Recognition of a DUF1934 protein by a nanobody

A tyrosine, offering both a ring to lean on and a hydroxyl for hydrogen bonds, stood among the aromatic residues on the strands of the target, a DUF1934 domain-containing protein from Staphylococcaceae. Every structure and binding outcome described here was predicted by computation, and none was measured.

Target sequence: MDKKETMYRINQVVDMNGERKRYEQTVTAEVLERKDRYLRYTEQLDDYEIDVVMRVGDDFIKIQRRGIINMNFHFQQGETTDTFYESPAGKHHFRINTIVLDIGEVAIEIRYELYDHNGKLGDYHYKIRKVG

Starting nanobody sequence: QVQLQESGGGLVQAGGSLRLSCAASGSKIDIYFVGWYRQAPGKQRELVAHSFSDDEPAYADSVKGRFTISRDNAKNTVYLQMNSLKPEDTAVYYCNAQSPDFTRSEGAYWGQGTQVTVSS

That tyrosine was target Y85, with each chain numbered sequentially and no antibody scheme applied. Each nanobody mutant was made from, and compared with, the best design so far, called the incumbent. The starting design had no reliably predicted position on the target.

The first mutant combined P100V and G107M in the third binding loop, CDR3, and recognition was predicted to deteriorate. Valine freed a backbone constrained by proline, and methionine added bulk in place of glycine. Neither design could be placed with confidence, so no contact explained the loss, and the starting design was retained.

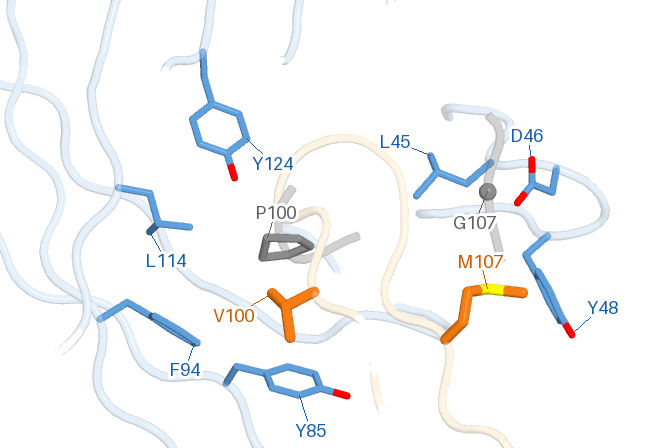
P100V and G107M are shown with old side chains in gray, new ones in orange, and target residues including L45, Y85 and F94 in blue. Only one of the repeated predictions is pictured each time, with dashes for its possible hydrogen bonds; a bond that most other predictions lack is treated as absent in the text.

By the model's reckoning, the mutant with I29F in CDR1 and E106W in CDR3 was a weaker binder than the incumbent. The larger aromatic side chains left the complex unresolved, and both were dropped.

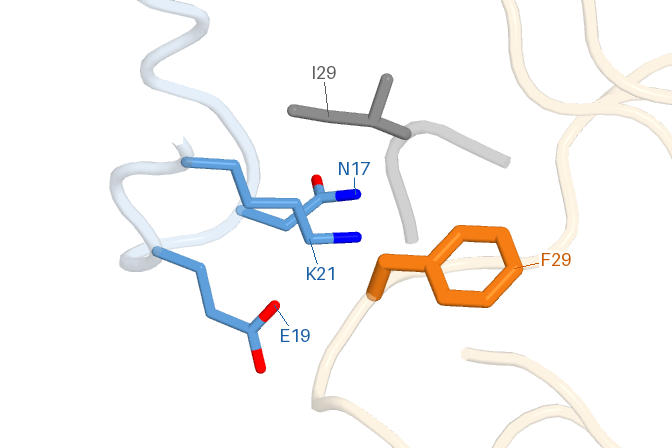
I29F is shown near target N17, E19 and K21, with the old binder superimposed on the new pose.

With F102D in CDR3, the nanobody was expected to bind less tightly. A carboxylate replaced a hydrophobic ring, but without a dependable structure the cause remained unknown. The incumbent stayed.

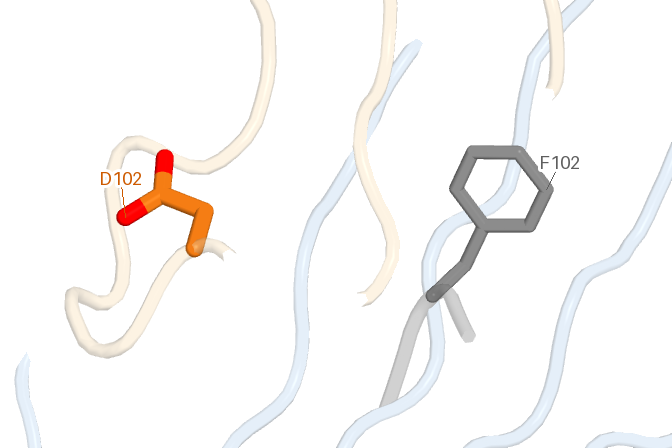
F102D is shown with the old binder superimposed on the new pose and no target residue close enough to draw.

Set against the incumbent, the CDR3 mutant S99P with T103L was computed to be better. A defined complex now emerged, with binder P99 resting on target M16. Binder L103 made a backbone hydrogen bond to target Q12 and lay among target I63, F73, F75, Y112 and Y126. Leucine plausibly suited this hydrophobic cluster better than polar threonine, and proline may have stiffened the loop, but their contributions were not separated. Both were carried forward.

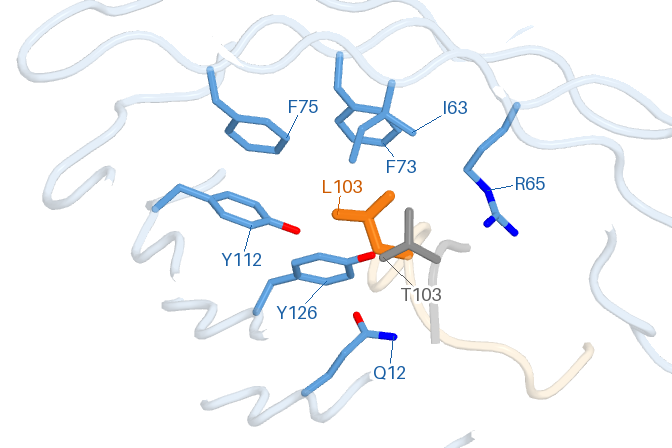
T103L is shown among target Q12, I63, R65, F73, F75, Y112 and Y126.

From what the model said, Y32E in CDR1 together with F102I likely diminished binding. Binder Y32 had hydrogen bonded to target K21, while binder F102 had touched target M71, F73, Y85, F94 and L114 and bonded through its backbone to target R65. The mutant could not be placed reliably, so the blame could not be divided, and it was discarded.

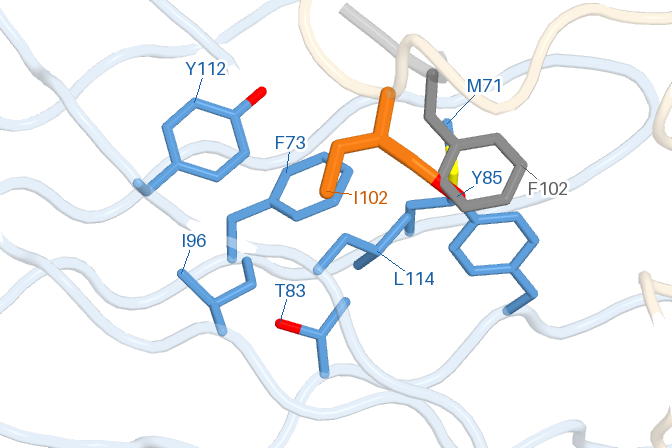
F102I is shown with target residues including M71, F73, Y85 and L114.

The predicted effect of S27R and F33Q, both in CDR1, was strongly detrimental. Binder S27 had hydrogen bonded to target E19, and binder F33 had lain against target Y85, H92 and F94. No dependable complex remained, and the pair was rejected. Polar glutamine may have suited that aromatic patch poorly, although arginine could also have been responsible.

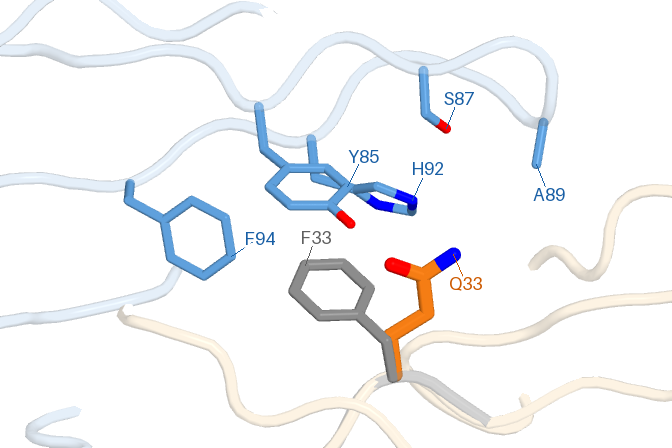
F33Q is shown near target Y85, H92 and F94, with the mutant superimposed on the earlier design's pose.

When F102S was made, recognition was predicted to continue about unaltered. Serine gave up the ring's hydrophobic contacts but kept the backbone bond to target R65 and added a side-chain hydrogen bond to it. Elsewhere, binder P100 gained target F94 and binder D101 bonded to target Y112, while other contacts lapsed, including that of binder Y32 with target K21. Gains apparently offset losses, and the incumbent kept F102.

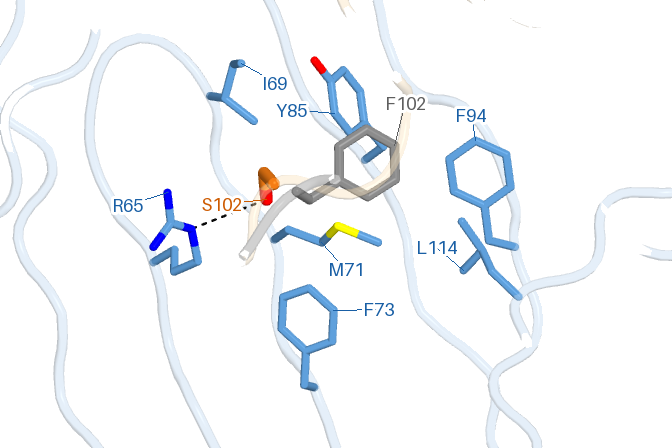
F102S is shown with target R65, I69, M71, F73, Y85, F94 and L114.

The model rated the mutant carrying K28Y in CDR1 and E106L about as good a binder as the incumbent. The backbone bond from binder K28 to target N17 dwindled to a light touch. Binder E106 had rested on target Y23, whereas leucine only grazed target Q44. Neither new side chain found much surface to cover, and neither was kept.

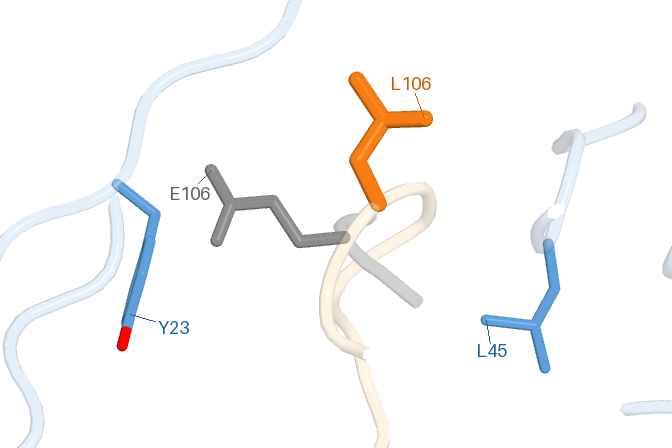
E106L is shown with target Y23 and L45.

With I31L in CDR1, the nanobody was expected to bind about as tightly. Isoleucine had reached target M16, N17 and L121, and leucine retained only N17. Binder P100 also lost target L121, while binder H50 gained target H92. The position seemed to tolerate either isomer, and I31 remained.

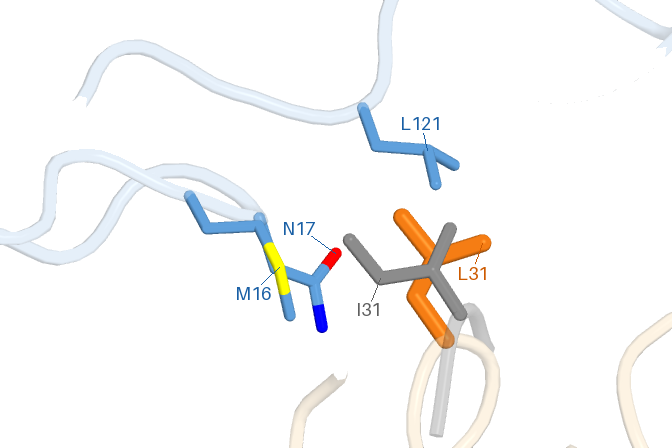
I31L is shown with target M16, N17 and L121.

Compared with the incumbent, D101G with G107A in CDR3 was computed to be roughly equivalent. Binder D101 had leaned on target V14, whereas glycine made backbone bonds to target Y85 and Y112, perhaps through its greater flexibility. Binder A107 lost the faint contacts that glycine had made with target L45 and D46. Among other shifts, binder F102 gained target Q12 but lost target R65 and M71. The exchange was not adopted.

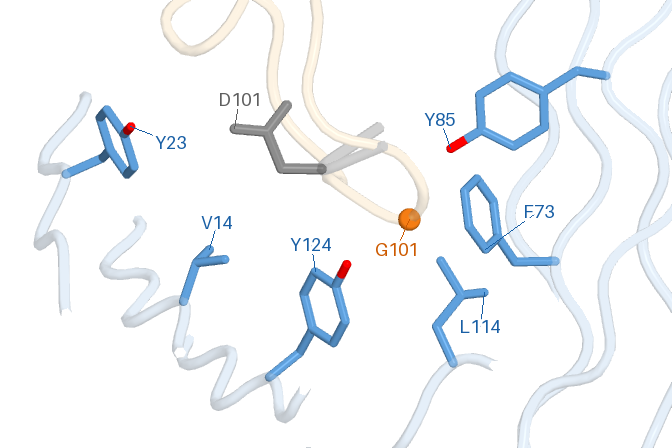
D101G is shown with target residues including V14, Y23, Y85 and Y124.

The model indicated that E106Q likely enhanced binding. Glutamate had lain against target Y23, and glutamine only brushed target Y23 and L45. The clearer change was next door, where binder S105 traded a hydrogen bond to target Q25 for backbone and side-chain bonds to target E43 and contact with target L45. Removing a negative charge may have eased the approach to this acidic stretch, although neutral leucine had brought no gain when paired with K28Y. This mutant became the incumbent.

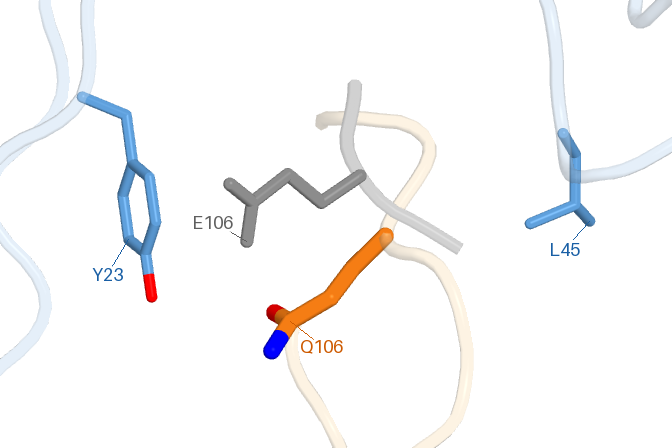
E106Q is shown with target Y23 and L45.

The computed effect of A58W in CDR2 with Q106W was severely detrimental. Binder A58 had sat against target A89, and binder Q106 had skimmed target Y23 and L45. With two tryptophans, the complex became uncertain. Crowding at either position was a reasonable inference, and both mutations were dropped.

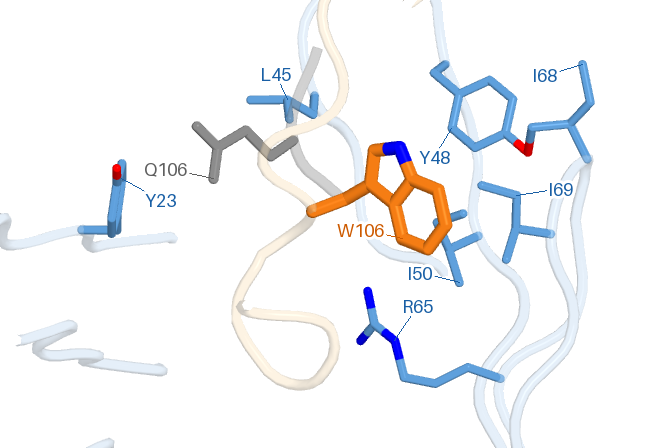
Q106W is shown with target residues including Y23, L45, Y48 and R65.

When F102I was made alone, recognition was predicted to deteriorate sharply. Isoleucine kept the backbone bond to target R65 and most of the ring's partners, but lost target F94. Binder S105 lost its backbone bond to target E43, while binder Q98 gained a hydrogen bond to target Y85. These modest changes did not explain so large a decline. Since serine had been tolerated in an earlier incumbent, branching next to the backbone was a likelier problem than loss of the ring. F102 stayed.

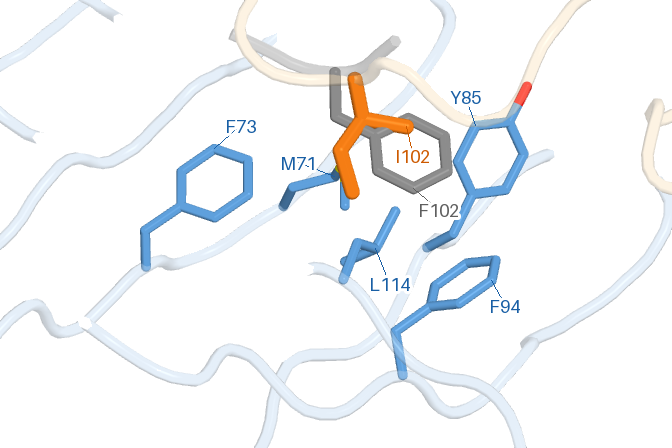
F102I is shown with target M71, F73, Y85, F94 and L114.

By the model's estimate, the mutant with H50I in CDR2 and P99N was a far weaker binder than the incumbent. Binder H50 had touched target A89, and binder P99 target M16, but the mutant had no trustworthy placement. Losing either histidine's polar ring or proline's rigidity could have mattered, and both residues were retained.

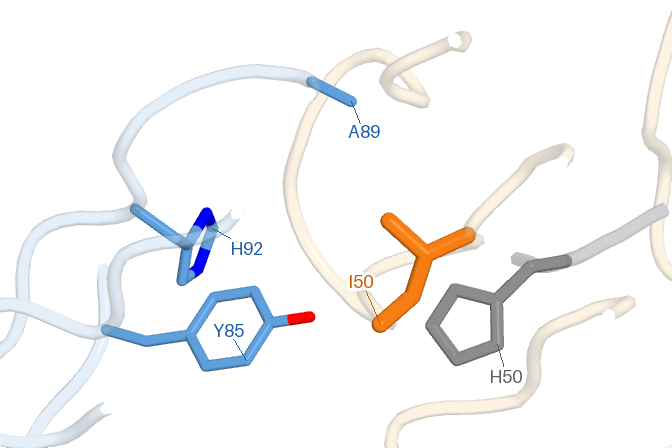
H50I is shown with target Y85, A89 and H92.

With F33I in CDR1 and A108Y in CDR3, the nanobody was expected to bind far more tightly. Binder I33 kept target Y85 and F94 while releasing H92. Binder Y108 lay against target L45, where alanine had scarcely reached target D46. Target Y85 also gained contact with binder H50 and a hydrogen bond from binder Q98, although binder S27 lost target E19 and binder S105 lost target L45. The smaller isoleucine may have let its neighbors close around target Y85 while the new tyrosine covered hydrophobic surface, but neither was tested alone. Both entered the incumbent.

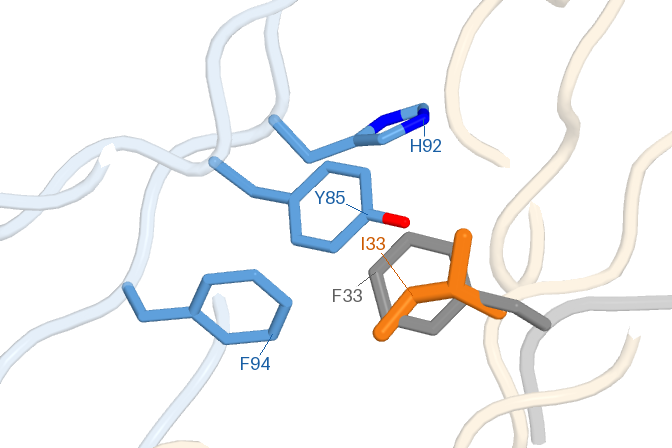
F33I is shown with target Y85, H92 and F94.

Against this incumbent, F52S in CDR2 was computed to be about equivalent. The ring had spanned target H92, F94, D116 and L121, and serine kept only H92. Binder S53 and D54 lost their bonds to target N118, and both approached target D116, the serine forming a hydrogen bond and the aspartate meeting a like charge. A backbone bond from binder K28 to target N17 may have helped compensate. F52 was kept.

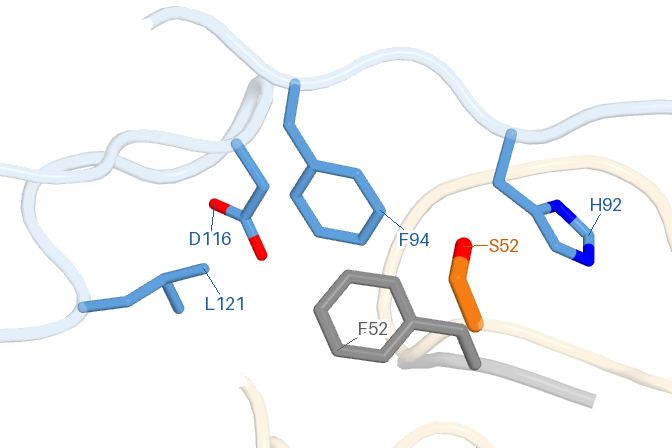
F52S is shown with target H92, F94, D116 and L121.

According to the model, I31N with D54A in CDR2 likely diminished binding. Binder N31 hydrogen bonded to target N17 and touched target L121. Binder A54 sat against target D116, H117 and N118, but lacked aspartate's hydrogen bonds to the latter two. Binder S53 also lost its bond to target N118, and binder W110 left target Y48. Loss of the polar network was a plausible cause, though not an isolated one, and the pair was rejected.

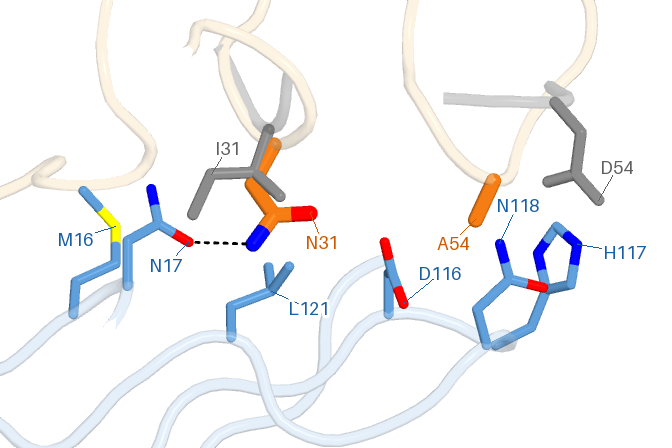
D54A and I31N are shown with target M16, N17, D116, H117, N118 and L121.

The predicted effect of F52L with Y59T, both in CDR2, was detrimental. Leucine held target H92 and F94 but lost D116 and L121, while threonine, like tyrosine, only grazed target A89. Despite gains elsewhere, binder D54 lost its bond to target H117, and binder W110 lost target Y48. Because serine had been tolerated at position 52, a smaller side chain there was not a sufficient explanation. The incumbent stood.

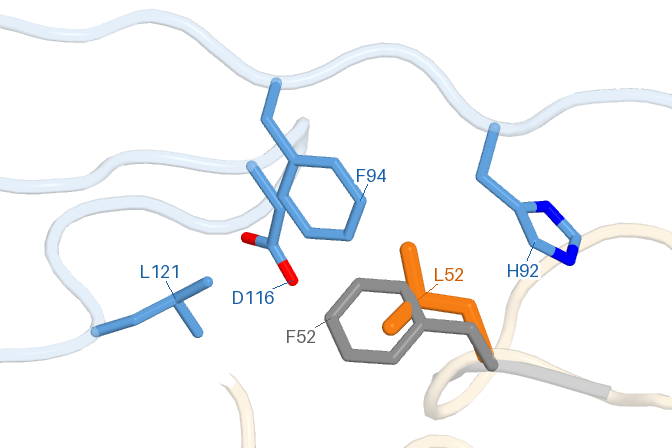
F52L is shown with target H92, F94, D116 and L121.

The best design overall carried F33I, S99P, T103L, E106Q and A108Y. It was predicted to bind far better than the start, through a confidently modelled interface.

Final nanobody sequence: QVQLQESGGGLVQAGGSLRLSCAASGSKIDIYIVGWYRQAPGKQRELVAHSFSDDEPAYADSVKGRFTISRDNAKNTVYLQMNSLKPEDTAVYYCNAQPPDFLRSQGYYWGQGTQVTVSS

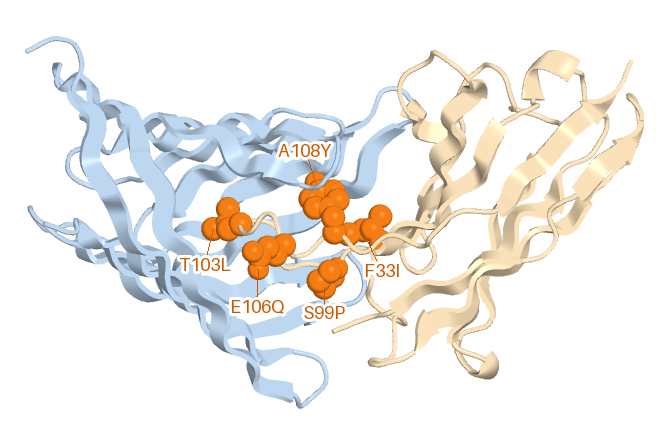
The final complex is shown with the target in pale blue, the binder in pale orange, and side chains that differ from the start as orange spheres.

The predictions favored a CDR3 that covered the target's hydrophobic strands, with binder P99 on target M16, binder L103 in the cluster around target F73 and F75, and binder Y108 on target L45. Binder position 102 bonded through its backbone to target R65 and accepted phenylalanine or serine, but fared poorly with isoleucine and, in the starting design, aspartate. Target Y85 was best met by a compact hydrophobic residue at binder position 33, supported by binder H50 and Q98. The preferences at 99 and 103, and at 33 and 108, were established only as pairs.

Around that core, the predictions favored polar partners: glutamine at binder position 106, with binder S105 bonded to target E43, and binder S53, D54 and D55 bonded to the target loop bearing H117 and N118. In the binder's framework, R45 formed a salt bridge with target D47, and W110 rested on target Y48. The changes to avoid, each seen only in double mutants, were tryptophan at binder position 58 or 106, a polar amide at 31 or 33, and removal of binder H50, D54 or P99.